Mutating a nanobody against the nickel chaperone HypA

The target is HypA from Dethiobacter alkaliphilus, a metallochaperone that helps deliver nickel to hydrogenases.

Target sequence: MHELSLISEVIEQVSRDACERGIEKVNSVTLTIGSLSHVQPDSLQFCFDLAKQQTILHDAALEIIKKEGNQLEIVEYEGEQAHGEHSC

Starting nanobody: EVQLVESGGGLVQPGGSLRLSCAASGGTSGEYIMGWFRQAPGKEREFVAAIMVELGLTAYADSVKGRFTISADNSKNTAYLQMNSLKPEDTAVYYCAKLNLAGYIDWGQGTLVTVSS

Predicted starting complex, target first:
Amino acid sequence: MHELSLISEVIEQVSRDACERGIEKVNSVTLTIGSLSHVQPDSLQFCFDLAKQQTILHDAALEIIKKEGNQLEIVEYEGEQAHGEHSC
Amino acid sequence: EVQLVESGGGLVQPGGSLRLSCAASGGTSGEYIMGWFRQAPGKEREFVAAIMVELGLTAYADSVKGRFTISADNSKNTAYLQMNSLKPEDTAVYYCAKLNLAGYIDWGQGTLVTVSS
């Protein structure tokens, strides 16, 4: 499943970066997908909603922006800082 | 080609329950995701619940967590949505969805759920 693999990679990268920055809960993720890619936004959303469970992204909204090109990029994410002990 | 057959929609009072069924045919087994979306009048279609059948992973929209339960019978290629503690804001057309191996979503015809006093 191409979209599930892509979304799993996104969640992993955001989780790792968030952990390094002391972010314990991710509220939103913004992606761009290339207009030349065969990646379907609805399929990414479906996979994101499934794969985000039991991660720090469990409450996160996914925003998908189509842009010129053929790459998937994580543009930004927004989250909340840890309030206690934090471990990667 | 995948065909999705939905059933179980109807009119129910607030606090009531309904069970939706979605039988899929013509697809392939394996890494296989089924789910439900809904569309209320004047709103965009929104995610409700999904299950990855082979792994038993489930996901729910925040608005339905604790009230709705998705399940699947792998032998029948059927997904079920048990909807409990229904609220007027759950009123919508509920669409079964299956993510195929090519990355497209196959959609059911939709079944209307109305929650009204």
């Amino acid at each position: 499943m191409h979209e599930l693999s892509l979304i799993s990679e996104v969640i992993e990268q955001v989780s790792r970066d968030a952990c390094e920055r002391g972010i314990e809960k991710v509220n939103s993720v913004t992606l761009t997908i290339g207009s030349l890619s065969h990646v379907q936004p609805d399929s990414l959303q479906f996979c994101f909603d499934l794969a985000k469970q039991q991660t720090i992204l469990h409450d996160a909204a996914l925003e998908i922006i189509k842009k010129e090109g053929n790459q998937l990029e994580i543009v930004e994410y927004e989250g909340e800082q840890a309030h206690g002990e934090h471990s990667c | 080609e995948v065909q999705l057959v939905e059933s179980g929609g109807g009119l129910v009072q607030p606090g009531g329950s309904l069970r939706l069924s979605c039988a899929a045919s013509g697809g392939t087994s394996g890494e296989y995701i089924m789910g439900w979306f809904r569309q209320a009048p004047g709103k965009e279609r929104e995610f409700v619940a999904a299950i990855m059948v082979e792994l038993g992973l489930t996901a729910y929209a925040d608005s339905v967590k604790g009230r709705f339960t998705i399940s699947a019978d792998n032998s029948k290629n059927t997904a079920y949505l048990q909807m409990n503690s229904l609220k007027p804001e759950d009123t919508a057309v509920y669409y079964c969805a299956k993510l195929n191996l090519a990355g497209y979503i196959d959609w059911g015809q939709g079944t209307l759920v109305t929650v009204s006093s």

The site is largely helical, taking in HypA's E3, L4, D42, S43, F46, C47, D49 and L50, with M1, Q40, Q53, Q54 and H58 in loops. Numbering is sequential along each chain, not by an antibody scheme. All structures and binding effects here are computed, not measured, and may be mistaken.

Every mutation is in the nanobody, and each variant is compared with the incumbent, the best design so far. That is initially the starting sequence, which has no reliably modelled position on HypA.

L57→R, in CDR2, leaves predicted binding about the same. A hydrophobic side chain becomes long and positively charged, but neither version docks convincingly, so there are no contacts to compare. The incumbent stays.

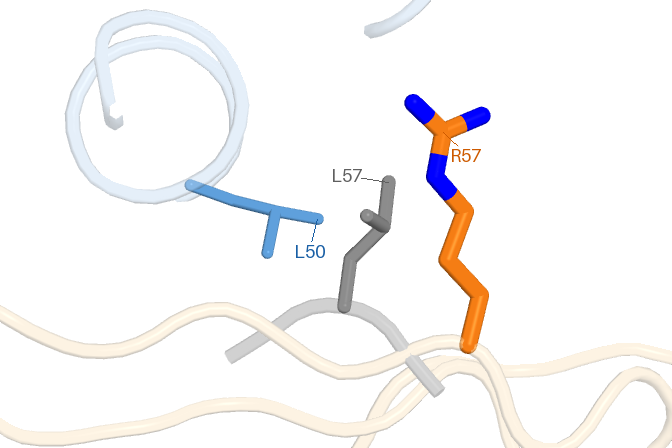
L57→R beside HypA's L50, with the old side chain gray, the new one orange and target residues blue. Each close-up shows one of several predicted models, with close polar atoms joined by dashes; the description keeps to bonds found in a majority of the models.

M52→Y, also in CDR2, is predicted to be tolerated, without a gain. Trading flexible methionine for an aromatic ring leaves the placement just as uncertain, and methionine is kept.

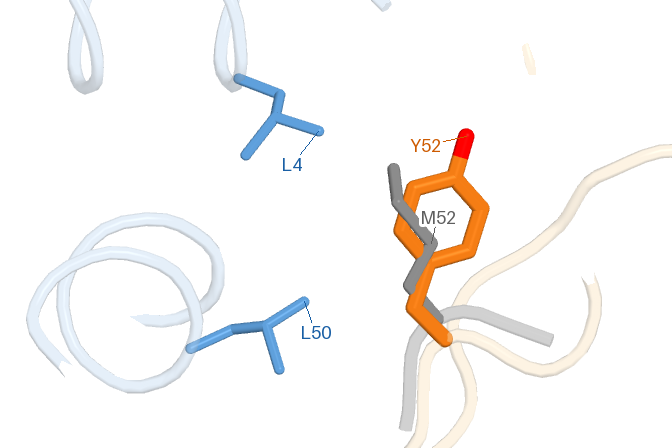
M52→Y with HypA's L4 and L50.

I33→V in CDR1 and L99→I in CDR3 together are predicted to weaken binding. One shortens a side chain and the other moves a branch closer to the backbone. With no trustworthy complex before or after, contacts cannot explain the loss, and both are dropped.

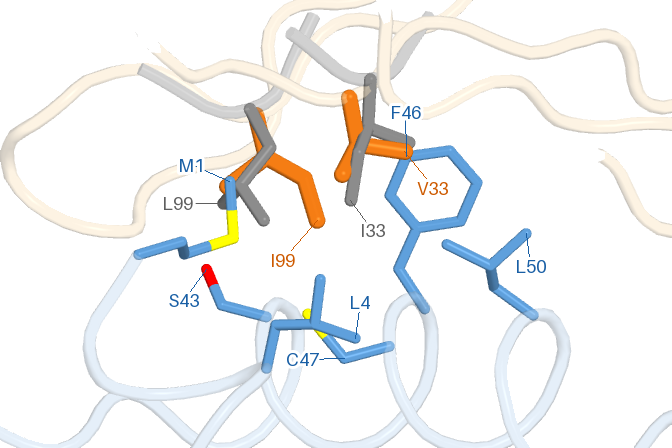
I33→V and L99→I among HypA's M1, L4, F46 and L50.

A59→F in CDR2 with L101→T in CDR3 gives a large predicted gain. The nanobody now takes up a credible position, with F59 against HypA's L50 and T101 just grazing its M1. A broad ring can cover an exposed leucine far better than alanine's methyl group, which makes F59 a plausible cause, though this pair cannot separate the mutations. The variant becomes the incumbent.

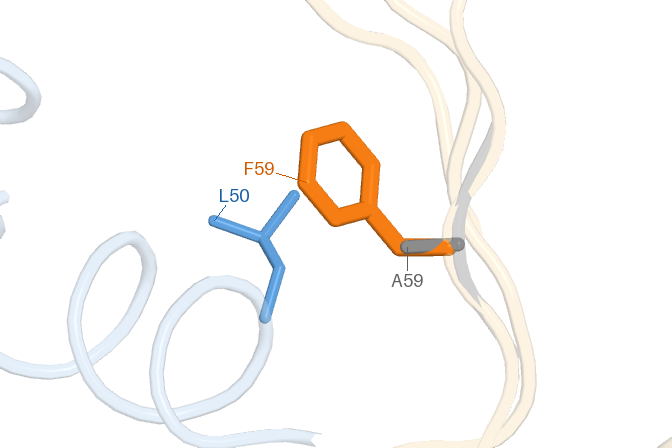
A59→F at HypA's L50, with the old binder laid onto the new pose.

With N100→M and I105→H, both in CDR3, predicted binding is much weaker. N100 only brushes the target's M1 in the incumbent, whereas I105 rests against its D42, S43 and F46. The variant has no dependable placement. Polar histidine may be a poor partner for the F46 ring, but methionine could share the blame.

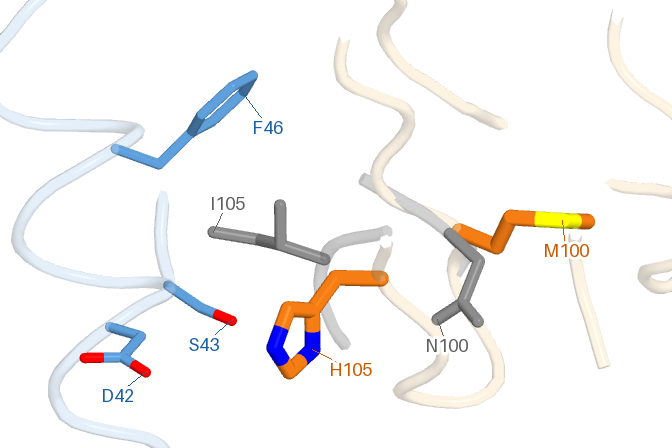
N100→M and I105→H near HypA's D42, S43 and F46, with the variant laid onto the earlier pose.

Combining I33→N, F59→V and N100→D is predicted to be severely damaging. The incumbent's I33 lies against HypA's F46 and L50, and F59 also covers L50. Making one polar and the other small probably strips hydrophobic cover from this patch, while D100 adds a charge where asparagine hardly met the target. The docking becomes uncertain, and no single mutation can be held responsible.

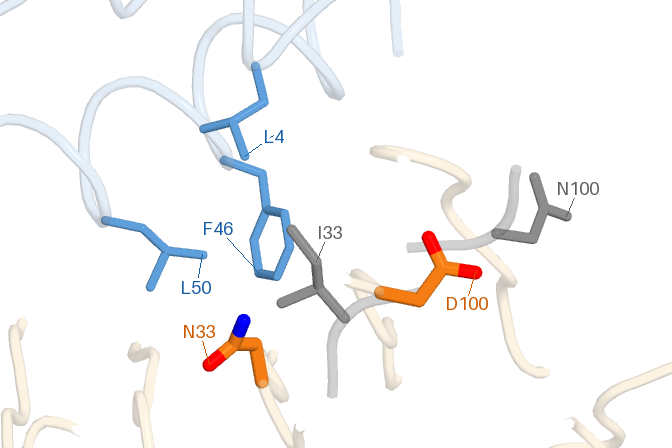
I33→N and N100→D with HypA's L4, F46 and L50.

I33→V, L99→V and Y104→E bring a large predicted loss. In the incumbent, I33 and L99 both meet HypA's F46, L99 also reaches its M1, and Y104 in CDR3 leans on its Q40. Two shorter side chains may leave gaps around F46, and glutamate lacks tyrosine's flat packing surface. No reliable complex remains to show which matters most.

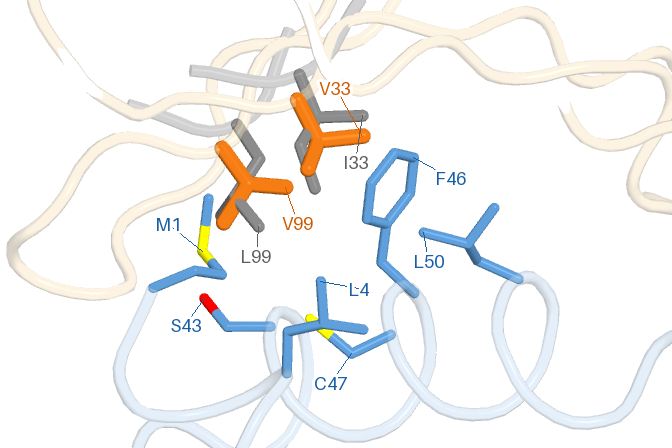
I33→V and L99→V among HypA's M1, F46 and L50.

F59→A, T101→D and I105→L are together predicted to weaken binding greatly. They remove the ring from the target's L50, put a charge near its M1 and reshape the side chain lying on its D42, S43 and F46. The nanobody no longer docks convincingly. Losing the ring is a reasonable suspicion, but a combined result is not a verdict on each member.

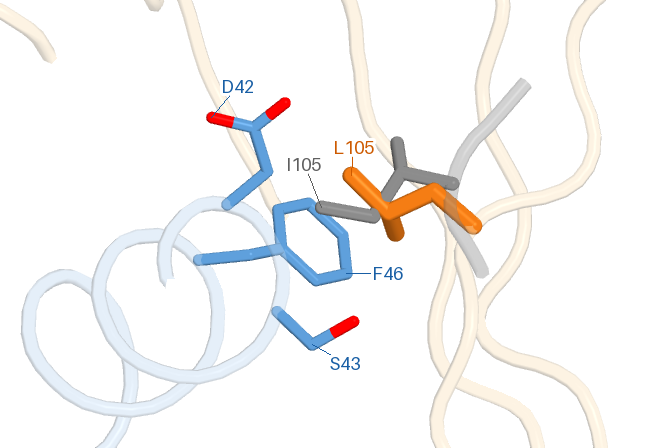
I105→L beside HypA's D42, S43 and F46.

For L99→F with T101→F, predicted binding falls sharply. L99 fits against HypA's M1 and F46, while T101 sits at the margin by M1. Two rigid rings may crowd this part of CDR3, and the variant finds no clear seat. Adding hydrophobic bulk is unlikely to help unless there is room for it.

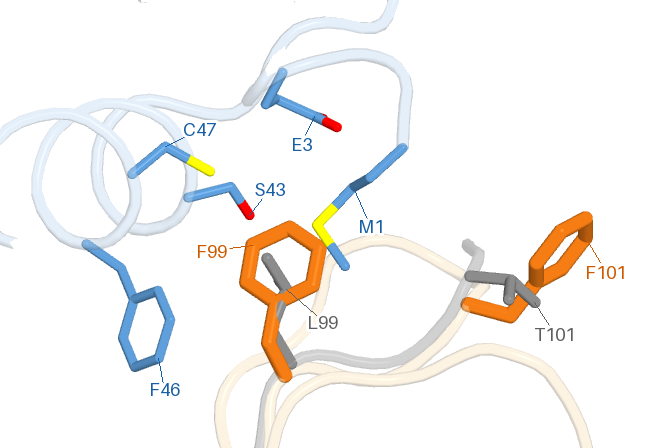
L99→F and T101→F with HypA's M1, E3, S43 and F46.

G103→W, alone in CDR3, is predicted to be highly damaging. The glycine backbone hydrogen-bonds to the target's S43, and with tryptophan the whole placement becomes doubtful. Glycine can approach closely and adopt backbone angles that other residues resist, so a large side chain may collide with HypA or distort the loop.

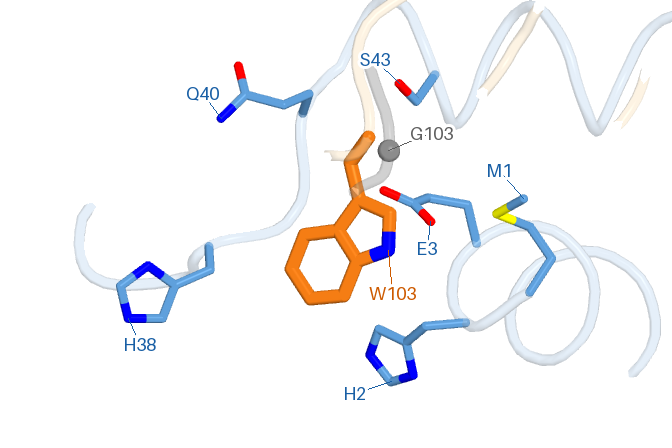
G103→W near HypA's M1, E3, Q40 and S43.

Y32→D in CDR1 is predicted to strengthen binding. Tyrosine and aspartate each make only glancing contact with HypA's M1, and the nanobody's M52 loses its packing against HypA's L4. The contacts do not explain the gain, although it suggests that the ring is dispensable. This variant is the new incumbent, carrying D32, F59 and T101.

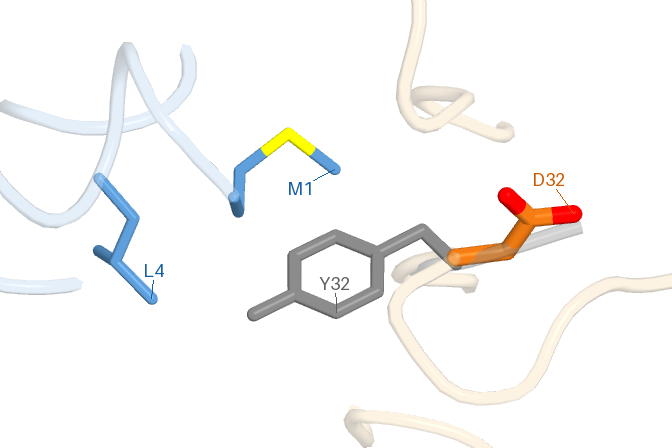
Y32→D with HypA's M1 and L4.

L99→I, now on its own, produces a large predicted loss. The incumbent's leucine nestles against the target's M1, S43 and F46, and the isoleucine variant cannot be placed with confidence. The two residues have the same size and similar hydrophobicity, so shape is the likely issue. Branching next to the backbone may spoil the fit, which would also agree with the earlier valine result.

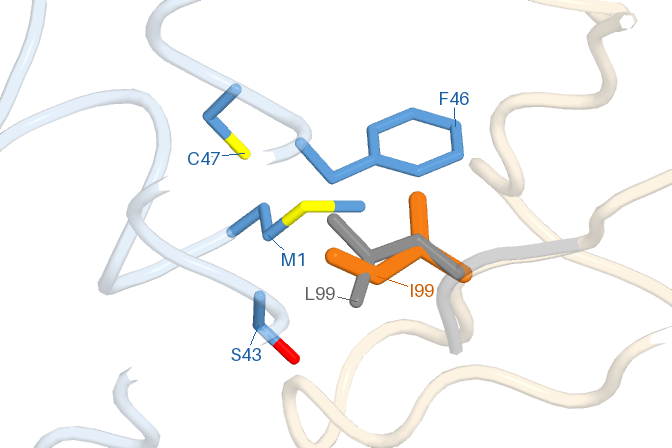
L99→I among HypA's M1, S43, F46 and C47.

E31→T, L99→V and Y104→F leave predicted binding far weaker. E31, in CDR1, hydrogen-bonds to the backbone of HypA's M1, a reach that threonine may lack. Y104 now only skims the target's S43, and L99 again gives way to a residue branched near the backbone. That change could suffice, but the variant has no credible docking from which to apportion the effect.

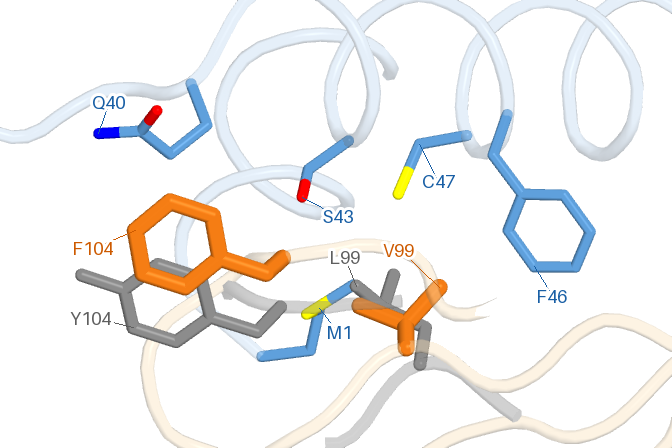
L99→V and Y104→F with HypA's M1, Q40, S43 and F46.

F59→A by itself is predicted to weaken binding greatly. The nanobody shifts, and alanine meets HypA's D49, L50 and Q53, where phenylalanine met L50. Meanwhile, two framework residues lose contacts: the nanobody's F37 leaves the target's D49, and its F47 leaves L50 and Q53. The ring therefore seems to set how the nanobody sits. A residue can touch more neighbors while the interface as a whole suffers.

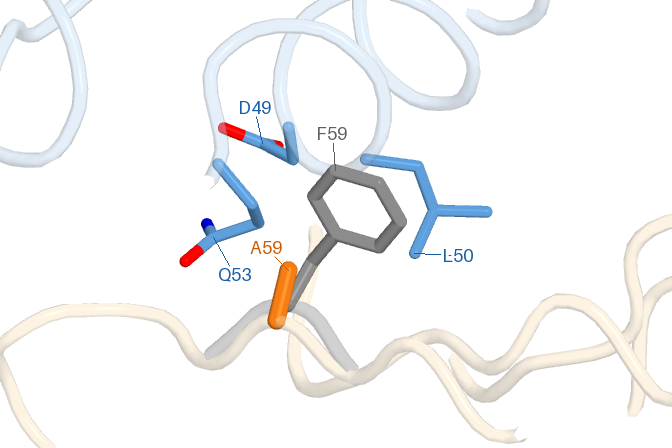
F59→A with HypA's D49, L50 and Q53, the old binder laid onto the new pose.

The combination of E31→F, F59→V and G103→F is a large predicted loss. Phenylalanine cannot make glutamate's side-chain hydrogen bond to the target's M1, valine offers less cover for L50, and a ring replaces the glycine that bonds to S43. Any of these could account for the lack of a well-defined complex.

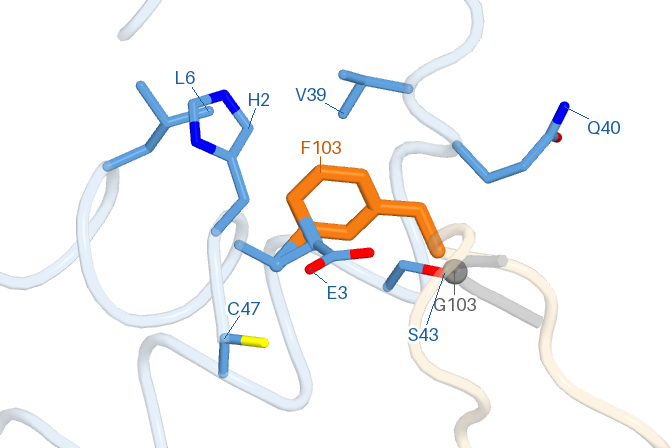
G103→F near HypA's E3, V39, Q40 and S43.

I105→V is predicted to be tolerated, with little change either way. Isoleucine contacts HypA's D42 and F46, while the shorter valine keeps only F46, and the nanobody's G103 loses its hydrogen bond to S43. Hydrophobic contact with F46 may be the main job of position 105. The result also suggests that glycine's value at 103 goes beyond that bond. The incumbent keeps isoleucine.

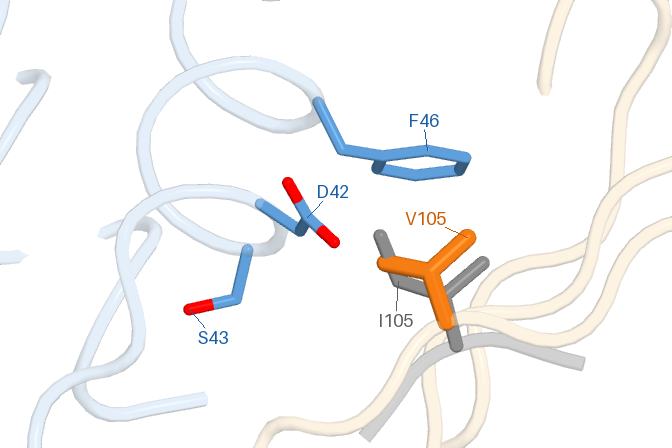
I105→V beside HypA's D42, S43 and F46.

D32→A, T101→D and I105→L are jointly predicted to be advantageous. Positions 32 and 101 still only graze HypA's M1, and leucine lies against its D42 and F46 as isoleucine did. These contacts reveal no reason for the gain, and none of the mutations can take sole credit. D101 and L105 appeared earlier in a losing variant with F59→A, which points to the missing ring as the problem there. All three mutations enter the incumbent.

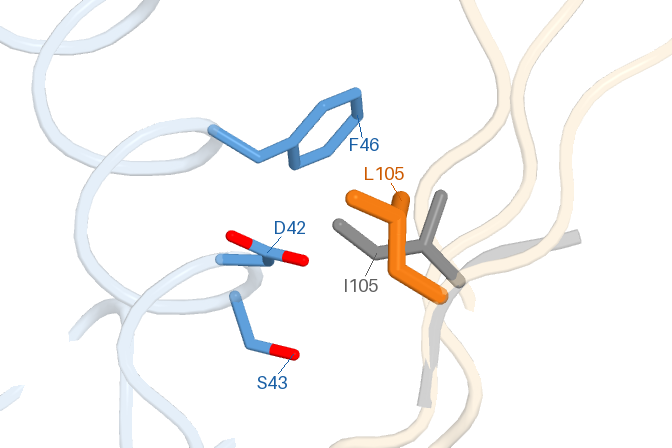
I105→L with HypA's D42, S43 and F46.

With F59→L, A97→L and G103→R, predicted binding drops steeply. A97, in CDR3, sits against the target's F46, where leucine may not fit. Arginine adds bulk at the glycine next to S43, and leucine at 59 offers L50 hydrophobicity without a flat ring. The docking is no longer dependable, and the causes cannot be separated.

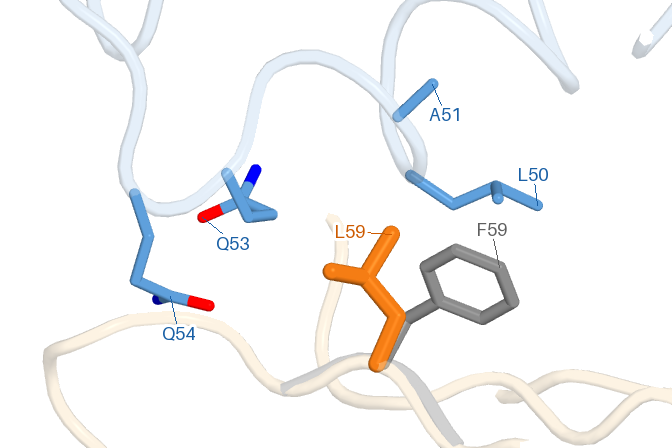
F59→L near HypA's L50, Q53 and Q54, with the variant laid onto the earlier pose.

F59→A, made alone in the updated incumbent, is predicted to be very damaging. With the ring gone from HypA's L50, the nanobody has no convincing position at all. The gains made elsewhere apparently do not replace this contact, and phenylalanine stays.

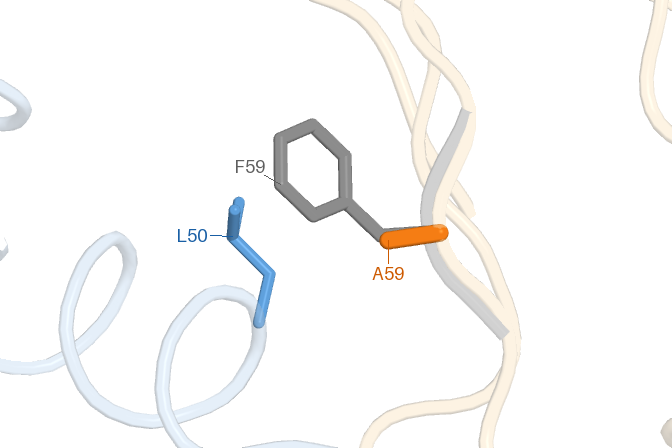
F59→A at HypA's L50, with the variant laid onto the earlier pose.

The best design overall carries Y32→A, A59→F, L101→D and I105→L relative to the start. Its predicted binding is far stronger, though the modelled interface is only moderately certain.

Final sequence: EVQLVESGGGLVQPGGSLRLSCAASGGTSGEAIMGWFRQAPGKEREFVAAIMVELGLTFYADSVKGRFTISADNSKNTAYLQMNSLKPEDTAVYYCAKLNDAGYLDWGQGTLVTVSS

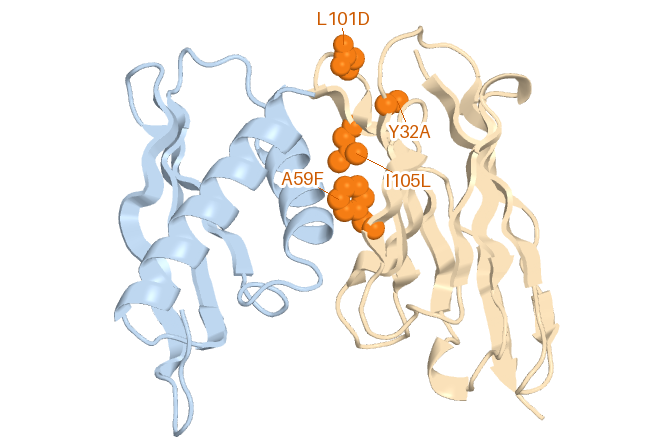
The final complex, with HypA pale blue, the nanobody pale orange and side chains that differ from the start as orange spheres.

The predictions favor a binder that covers HypA's F46 and L50 with well-fitted hydrophobic side chains. In the nanobody, I33 spans both, F37, A97, L99 and L105 gather around F46, and F47, A50 and F59 meet L50. Its M52 reaches the target's L4. Polar contacts sit at the edges, where the G103 backbone bonds to HypA's S43, and the Y60 backbone and D62 bond to its Q54.

The clearest preferences, each backed by a single mutation, are phenylalanine at 59, leucine at 99 and glycine at 103. Position 105 accepts isoleucine, valine or leucine, while 32 and 101 lie at the fringe and can be small or acidic. The predictions argue against shrinking 59, branching 99 near the backbone or adding bulk at 103. They also discourage polar residues at 33 and 105 and enlargement of 97, though that evidence comes only from combined mutations.